Side-chain substitutions in a minibinder against CcmA

The target is the cell shape determination protein CcmA. The site lies near the C-terminal end of the chain shown, where strands and their connecting loops offer backbone for hydrogen bonding, a hydrophobic patch and several charged side chains.

Target sequence: METNFIKRHKDSNTFIIKRSSFFDTPVHLDGNLIVGDNTDFWSDIVVTGSLELRKYITIKGSVHAASAIIGAHSMIKGGVKTKQDCTVLDHAMICGNITAGGDVMLRPNIRAGIVYAAGNIGVTGRAYVKELRAEQKIIARKDTL

Starting binder, 63 residues: MISDIKFKMIKPGTVEFQAPNHPVLKIDEDGDDLIITFKSGTVVRLTPTADGKSYDAKVEKEN

The two are predicted to dock like this:
């Protein structure tokens, strides 16, 4: 069901939440979700497809998705669990753990708990984590900027 | 042994390695160096060689 805050693109089954929105109940969607800048969630986000959080998103709960991109400067108070890949962009903070069934990519200056990947973990620049655990390889890259 | 970990430069500024028995605590930068801190407290500093084709790995006893 679409609302004034959530629009659905039928061709790709992608839901779009407008920037600067606010949600005080759990968001559960069967499809892909793109969340515009500066949106606040007071509970969990659960999507069956891909989740793209743009910049400055705040989530007081946890995130479950098939794959996820956590936008720069975003904050998640809970954890992130993905069936496939998880990408964490610059300066994002996940207070809980990251568990990915694929690869994890960490951009510079992120913070997280234990980061687990069934594949590789890539780190660009500095990462402030409790632990990195990759079943395959850890790939460390200098931040060129 | 952490000293047995093979650090491979796959391109300038990028190193890959496997350390299944040595969880990594953090990764830092210091100039051209990469610094890897393991949960054990061991710190490894990776410094590019003069020809830029590899990294010299030095175990530092900090933490």
């Amino acid at each position: 069901m679409e609302t004034n805050f959530i629009k659905r693109h039928k061709d790709s089954n992608t839901f779009i939440i407008k920037r600067s929105s606010f949600f005080d109940t759990p968001v559960h969607l069967d499809g892909n979700l793109i969340v515009g800048d500066n949106t606040d969630f007071w509970s969990d986000i659960v999507v069956t497809g891909s989740l793209e959080l743009r910049k400055y998103i705040t989530i007081k709960g946890s995130v479950h998705a098939a794959s996820a991109i956590i936008g720069a400067h975003s904050m998640i108070k809970g954890g992130v669990k993905t069936k496939q890949d998880c990408t964490v962009l610059d300066h994002a903070m996940i207070c809980g753990n990251i568990t990915a069934g694929g690869d994890v990519m960490l951009r510079p200056n992120i913070r997280a708990g234990i980061v687990y990947a069934a594949g590789n973990i890539g780190v660009t620049g500095r990462a402030y984590v409790k632990e990195l655990r990759a079943e395959q390889k850890i790939i460390a890259r200098k931040d060129t900027l | 042994m952490i000293s047995d970990i093979k650090f491979k430069m796959i391109k300038p500024g990028t190193v890959e390695f496997q350390a299944p028995n040595h969880p990594v605590l953090k990764i830092d930068e210091d100039g051209d160096d990469l610094i890897i801190t393991f949960k054990s407290g061991t710190v490894v500093r990776l410094t590019p060689t003069a020809d830029g084709k590899s990294y010299d790995a030095k175990v530092e006893k900090e933490n």

Every structure and outcome here comes from computational prediction, and none has been measured in an assay.

In the starting model, binder Gly13, Val15 and Phe17, in and beside strand 2, pair through their backbones with target Lys142, Ala140 and Ile138. Binder Val24 and Ile27, leading into and along strand 3, do the same with target Leu132 and Ala127. Each step is compared with the baseline, meaning the best design so far.

The first step is Val24Phe, and predicted binding goes down. In the loop before strand 3, the binder's valine rests against target Leu132 and Ile138. Phenylalanine may be too bulky for that space, but the variant has no reliably placed complex in which to check. Valine stays.

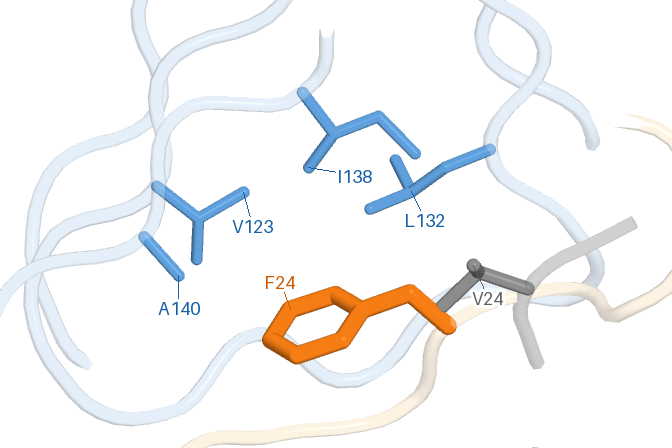
Val24Phe, with the old side chain in gray, the new one in orange, and target Val123, Leu132, Ile138 and Ala140 in blue. In every panel, a dashed line is a polar contact in that particular model; only those that persist from model to model count as bonds in the text.

Next to the baseline, the Thr14Glu variant is predicted to bind better. Threonine on strand 2 only grazes target Ile139, Ala140 and Arg141, whereas glutamate lies against Ile139 and Arg141 and forms a salt bridge with the arginine. Longer reach and complementary charge probably both help. Glu14 is carried forward.

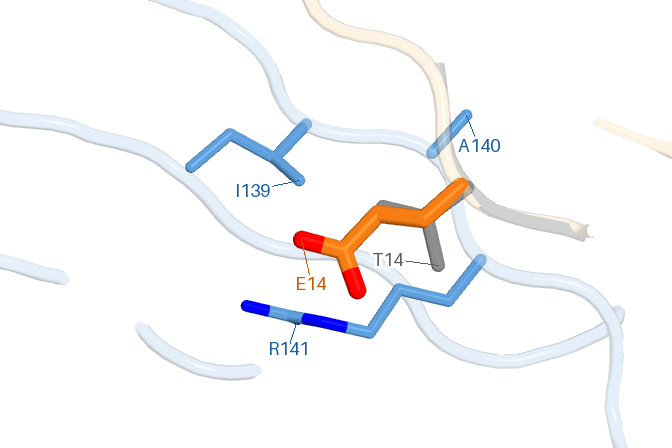
Thr14Glu beside target Ile139, Ala140 and Arg141.

The Glu16Tyr form is expected to grip the target far less tightly. Binder Glu16, also on strand 2, lies along target Lys137 and pairs with its charge. Tyrosine cannot supply that salt bridge, a plausible cause of the loss, although the model is too uncertain to show where the ring goes. Glu16 is retained.

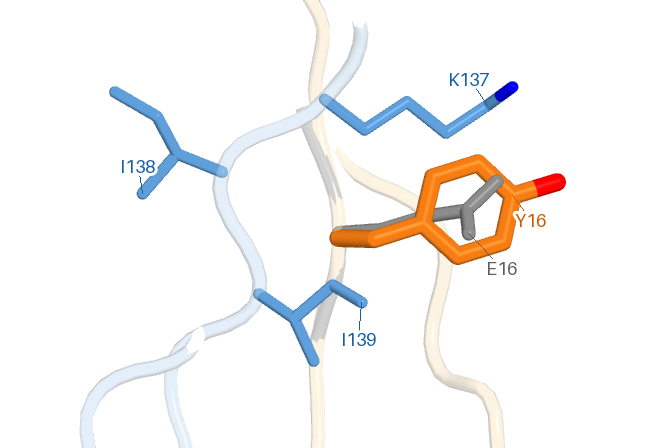
Glu16Tyr with target Lys137, Ile138 and Ile139.

Set against the baseline, Phe17Pro ranks far lower for predicted binding. The phenylalanine meets target Ile138 through both side-chain packing and a backbone hydrogen bond. Proline lacks an amide hydrogen and fits strands poorly, so it probably disrupts the pairing as well as removing the ring. No dependable structure emerges to confirm this, and the baseline stands.

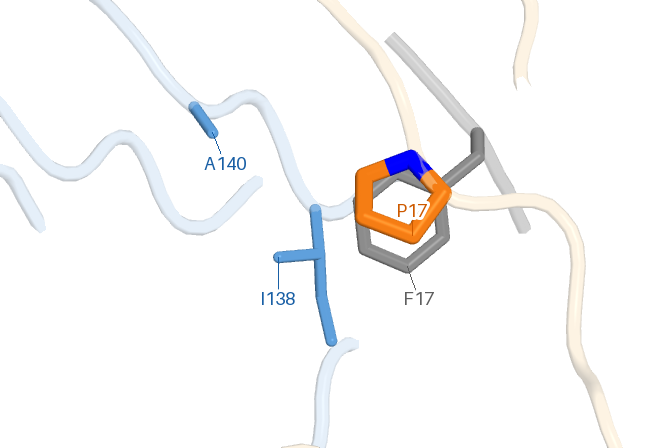
Phe17Pro with target Ile138 and Ala140.

The Leu34Phe variant is predicted to bind far more avidly than the baseline. Leucine on strand 4 touches target Ala140 and Lys142; phenylalanine keeps both and adds Arg141. Binder Asp33 also gains a backbone hydrogen bond to target Lys142, while binder Asp28 loses its packing against target Arg126. The broad ring seems to cover this end of the target strand more fully. Phe34 joins Glu14 in the baseline.

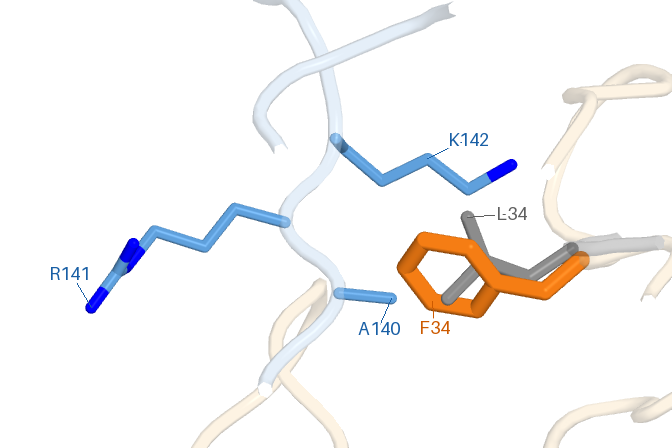
Leu34Phe against target Ala140, Arg141 and Lys142.

With Gln18Lys, computed binding is judged about equivalent. In the baseline, this loop glutamine leans on target Lys137, and the lysine leans on Gln136 instead. A close approach of like charges, binder Glu29 and target Asp143, also disappears. The exchange brings no apparent net benefit, so Gln18 stays.

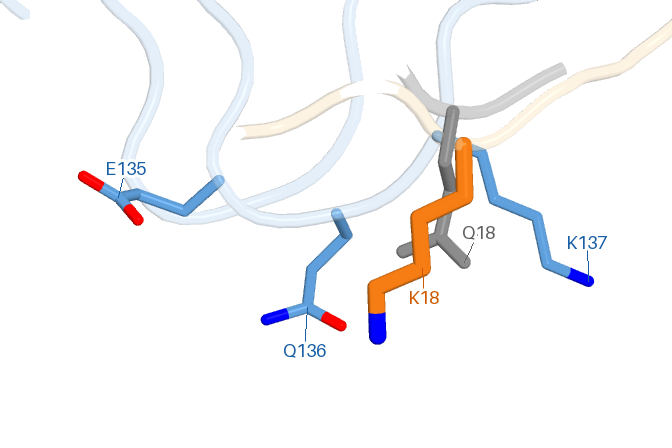
Gln18Lys near target Glu135, Gln136 and Lys137.

On making Phe34Ala, predicted binding falls sharply. Alanine holds no steady contact where the ring covered target Ala140, Arg141 and Lys142. Binder Asp33 loses its hydrogen bond to Lys142, and binder Glu29 loses both its salt bridge to that lysine and its contact with target Gly125. New contacts from binder Asp32 to Lys142 and binder Asp28 to target Arg126 evidently do not compensate. The ring, which is kept, may help organize its neighbors.

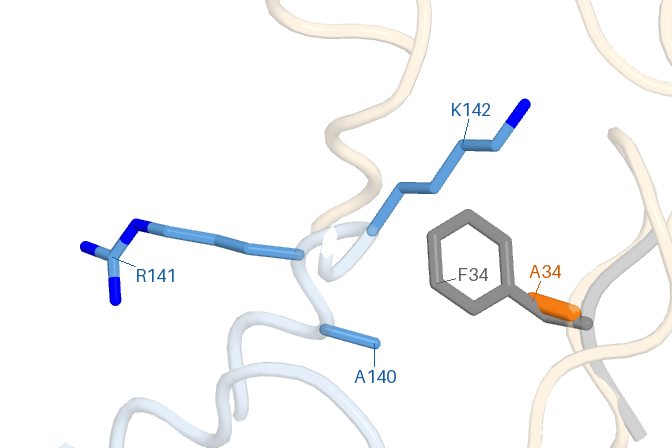
Phe34Ala against target Ala140, Arg141 and Lys142.

Compared with the baseline, Glu14Tyr binds far worse in the prediction. Tyrosine still touches target Arg141 and hydrogen-bonds to it, but the salt bridge and the packing against target Ile139 are gone. A neutral hydrogen bond appears to be a poor replacement for those two, and Glu14 remains.

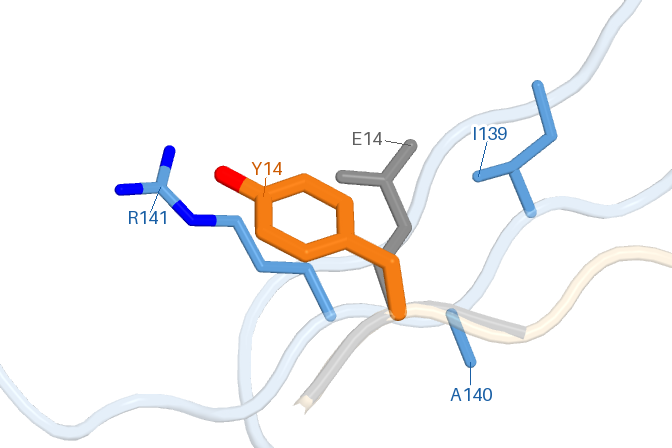
Glu14Tyr beside target Ile139, Ala140 and Arg141.

The Val24Met form is modelled as holding the target much less tightly. Methionine keeps valine's backbone bond to target Leu132 and its packing against Leu132 and Ile138. Binder strand 3 even gains contacts with target Arg126, Tyr128 and Val129, while binder Gln18 loses its packing on target Lys137. These contacts do not explain so large a drop; perhaps a long, flexible chain fits less well than compact valine. The substitution is dropped.

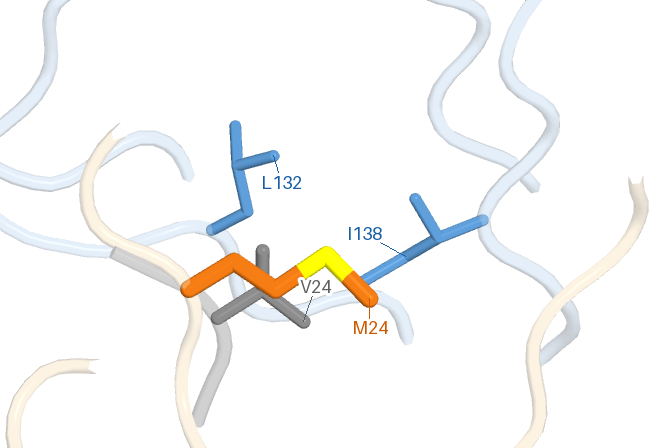
Val24Met with target Leu132 and Ile138.

Leu25Thr ranks above the baseline for predicted binding. Leucine on strand 3 only brushes target Val129 and Lys130, but with threonine this position makes a backbone hydrogen bond to Val129. Binder Lys26 also settles against target Tyr128, and binder Lys39 against target Glu131. Threonine favors strand geometry, so the gain may come through better alignment of the backbones. Thr25 is carried forward.

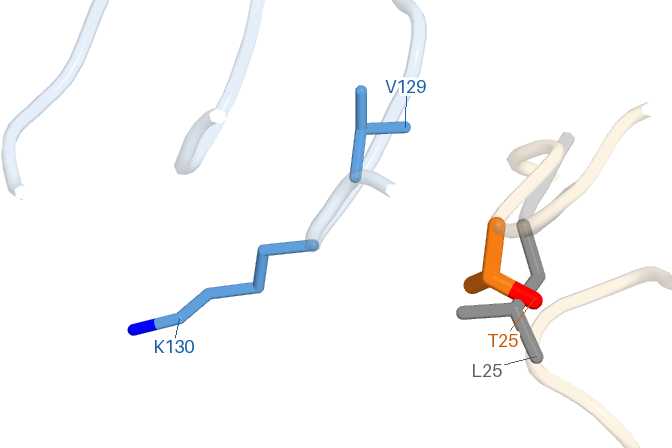
Leu25Thr with target Val129 and Lys130.

The Ile27Arg variant is expected to bind less avidly than this new baseline. Isoleucine sits against target Val123 and Ala140 and pairs its backbone with Ala127. Arginine instead touches target Gly125 and hydrogen-bonds to the backbones of Gly125 and Arg141. Binder Pro20 and Pro23 pick up contacts, but Gln18 and Thr25 lose their hydrogen bonds, and binder Lys39 comes near the like charge of target Arg133. A long, charged group at this hydrophobic spot seems to shift the interface. Ile27 stays.

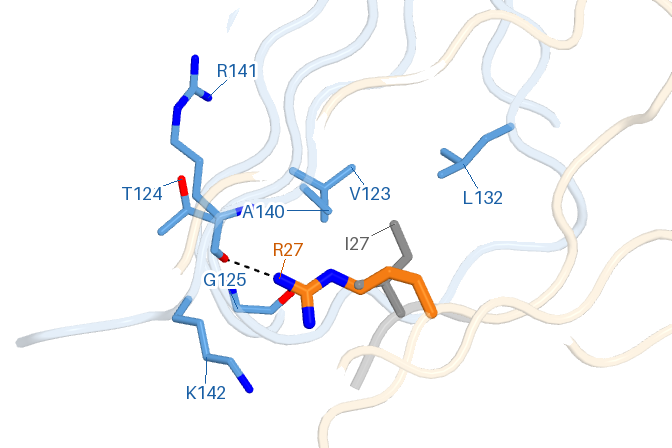
Ile27Arg among target Val123, Gly125, Leu132, Ala140 and Arg141.

For Phe34Val, computed binding is judged worse. Valine scarcely reaches target Ala140, the ring's contacts with Arg141 and Lys142 vanish, and binder Asp33 again loses its bond to Lys142. Hydrophobic character without reach appears insufficient, so Phe34 is kept.

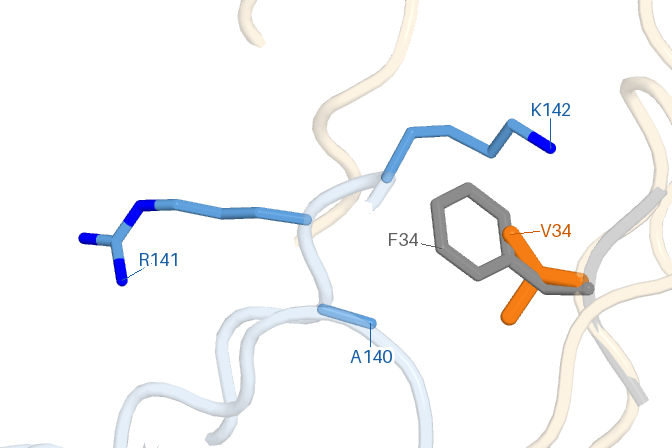
Phe34Val against target Ala140, Arg141 and Lys142.

With Asp28Leu, predicted binding stays about where it is. Aspartate on strand 3 forms a salt bridge with target Arg126; leucine gives that up, but still lies against the arginine and also reaches target Tyr128. The bridge may simply contribute little. The baseline is unchanged.

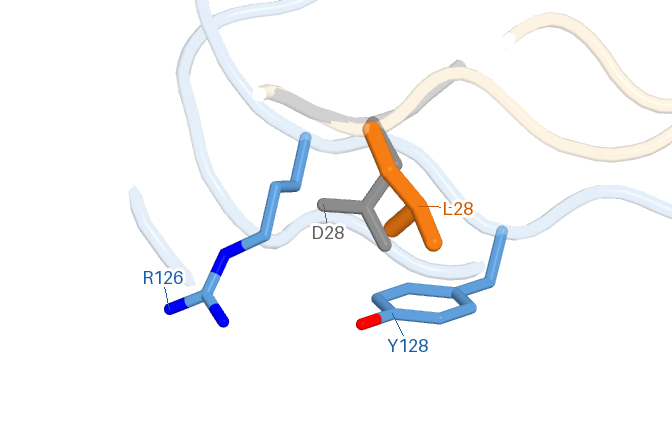
Asp28Leu with target Arg126 and Tyr128.

Beside the baseline, Pro23Ile is predicted to bind about equally well. Either loop residue rests against target Glu131. Binder Ile27 gains contact with target Leu132, while binder Lys39 loses its packing against Glu131. Proline's rigid ring seems dispensable, but without a gain it remains.

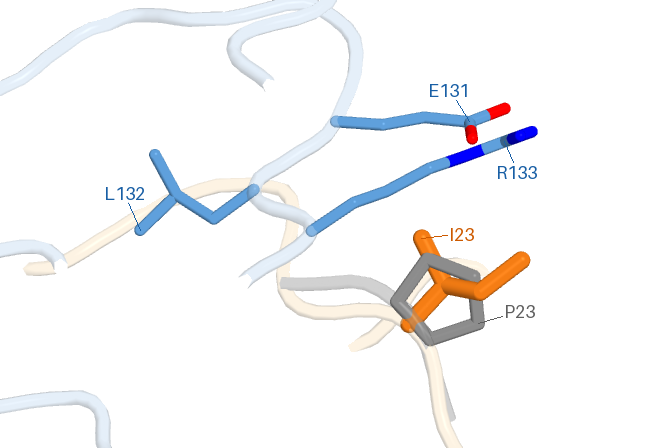
Pro23Ile near target Glu131, Leu132 and Arg133.

The Val24Asn form has a far weaker predicted grip. Asparagine preserves the backbone bond and packing with target Leu132 but loses Ile138. The changes at binder Ile27 and Lys39 match those of the neutral step just before, so the likelier cause is a polar amide facing a hydrophobic patch. Val24 stays.

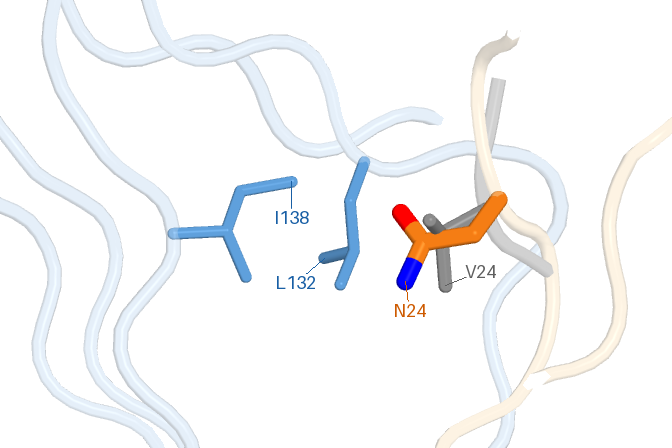
Val24Asn with target Leu132 and Ile138.

Asp28Glu ranks about level with the baseline for predicted binding. Glutamate touches target Arg126 without forming aspartate's salt bridge. As with leucine, losing the bridge seems to cost little, and Asp28 is retained.

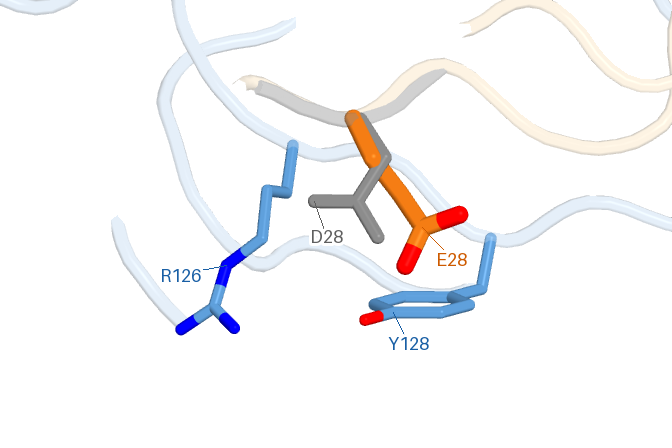
Asp28Glu with target Arg126 and Tyr128.

The best design of the series is Thr14Glu + Leu25Thr + Leu34Phe. It ranks far above the start for predicted binding, and its interface is modelled with confidence.

Final sequence: MISDIKFKMIKPGEVEFQAPNHPVTKIDEDGDDFIITFKSGTVVRLTPTADGKSYDAKVEKEN

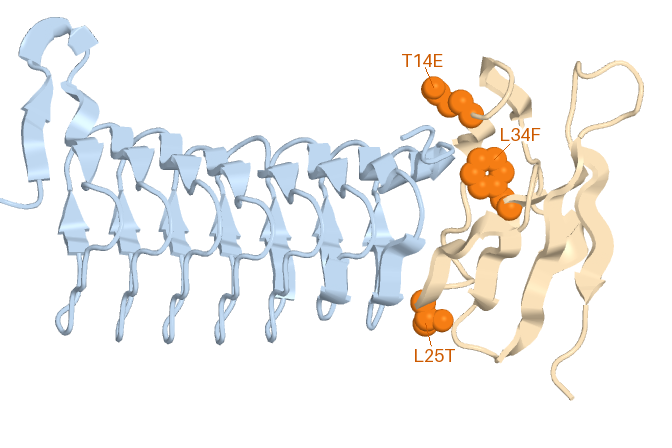
The whole final complex, with the target in pale blue, the binder in pale orange, and binder Glu14, Thr25 and Phe34 as orange spheres.

The predictions favor a binder that pairs backbone with both target segments: binder positions 13, 15 and 17 along Ile138 to Lys142, and 24, 25 and 27 along Ala127 to Leu132. Threonine suits position 25 better than leucine. The target's hydrophobic patch is best met, among the residues tried, by compact valine at 24, isoleucine at 27 and phenylalanine at 17. At 34, an aromatic ring covering target Ala140 to Lys142 is preferred, and glutamates at 14 and 16 complement target Arg141 and Lys137.

Binder positions 18, 23 and 28 tolerate the substitutions tried. The predictions argue against proline at 17, tyrosine in place of the glutamates at 14 or 16, larger or polar residues at 24, arginine at 27, and small side chains at 34.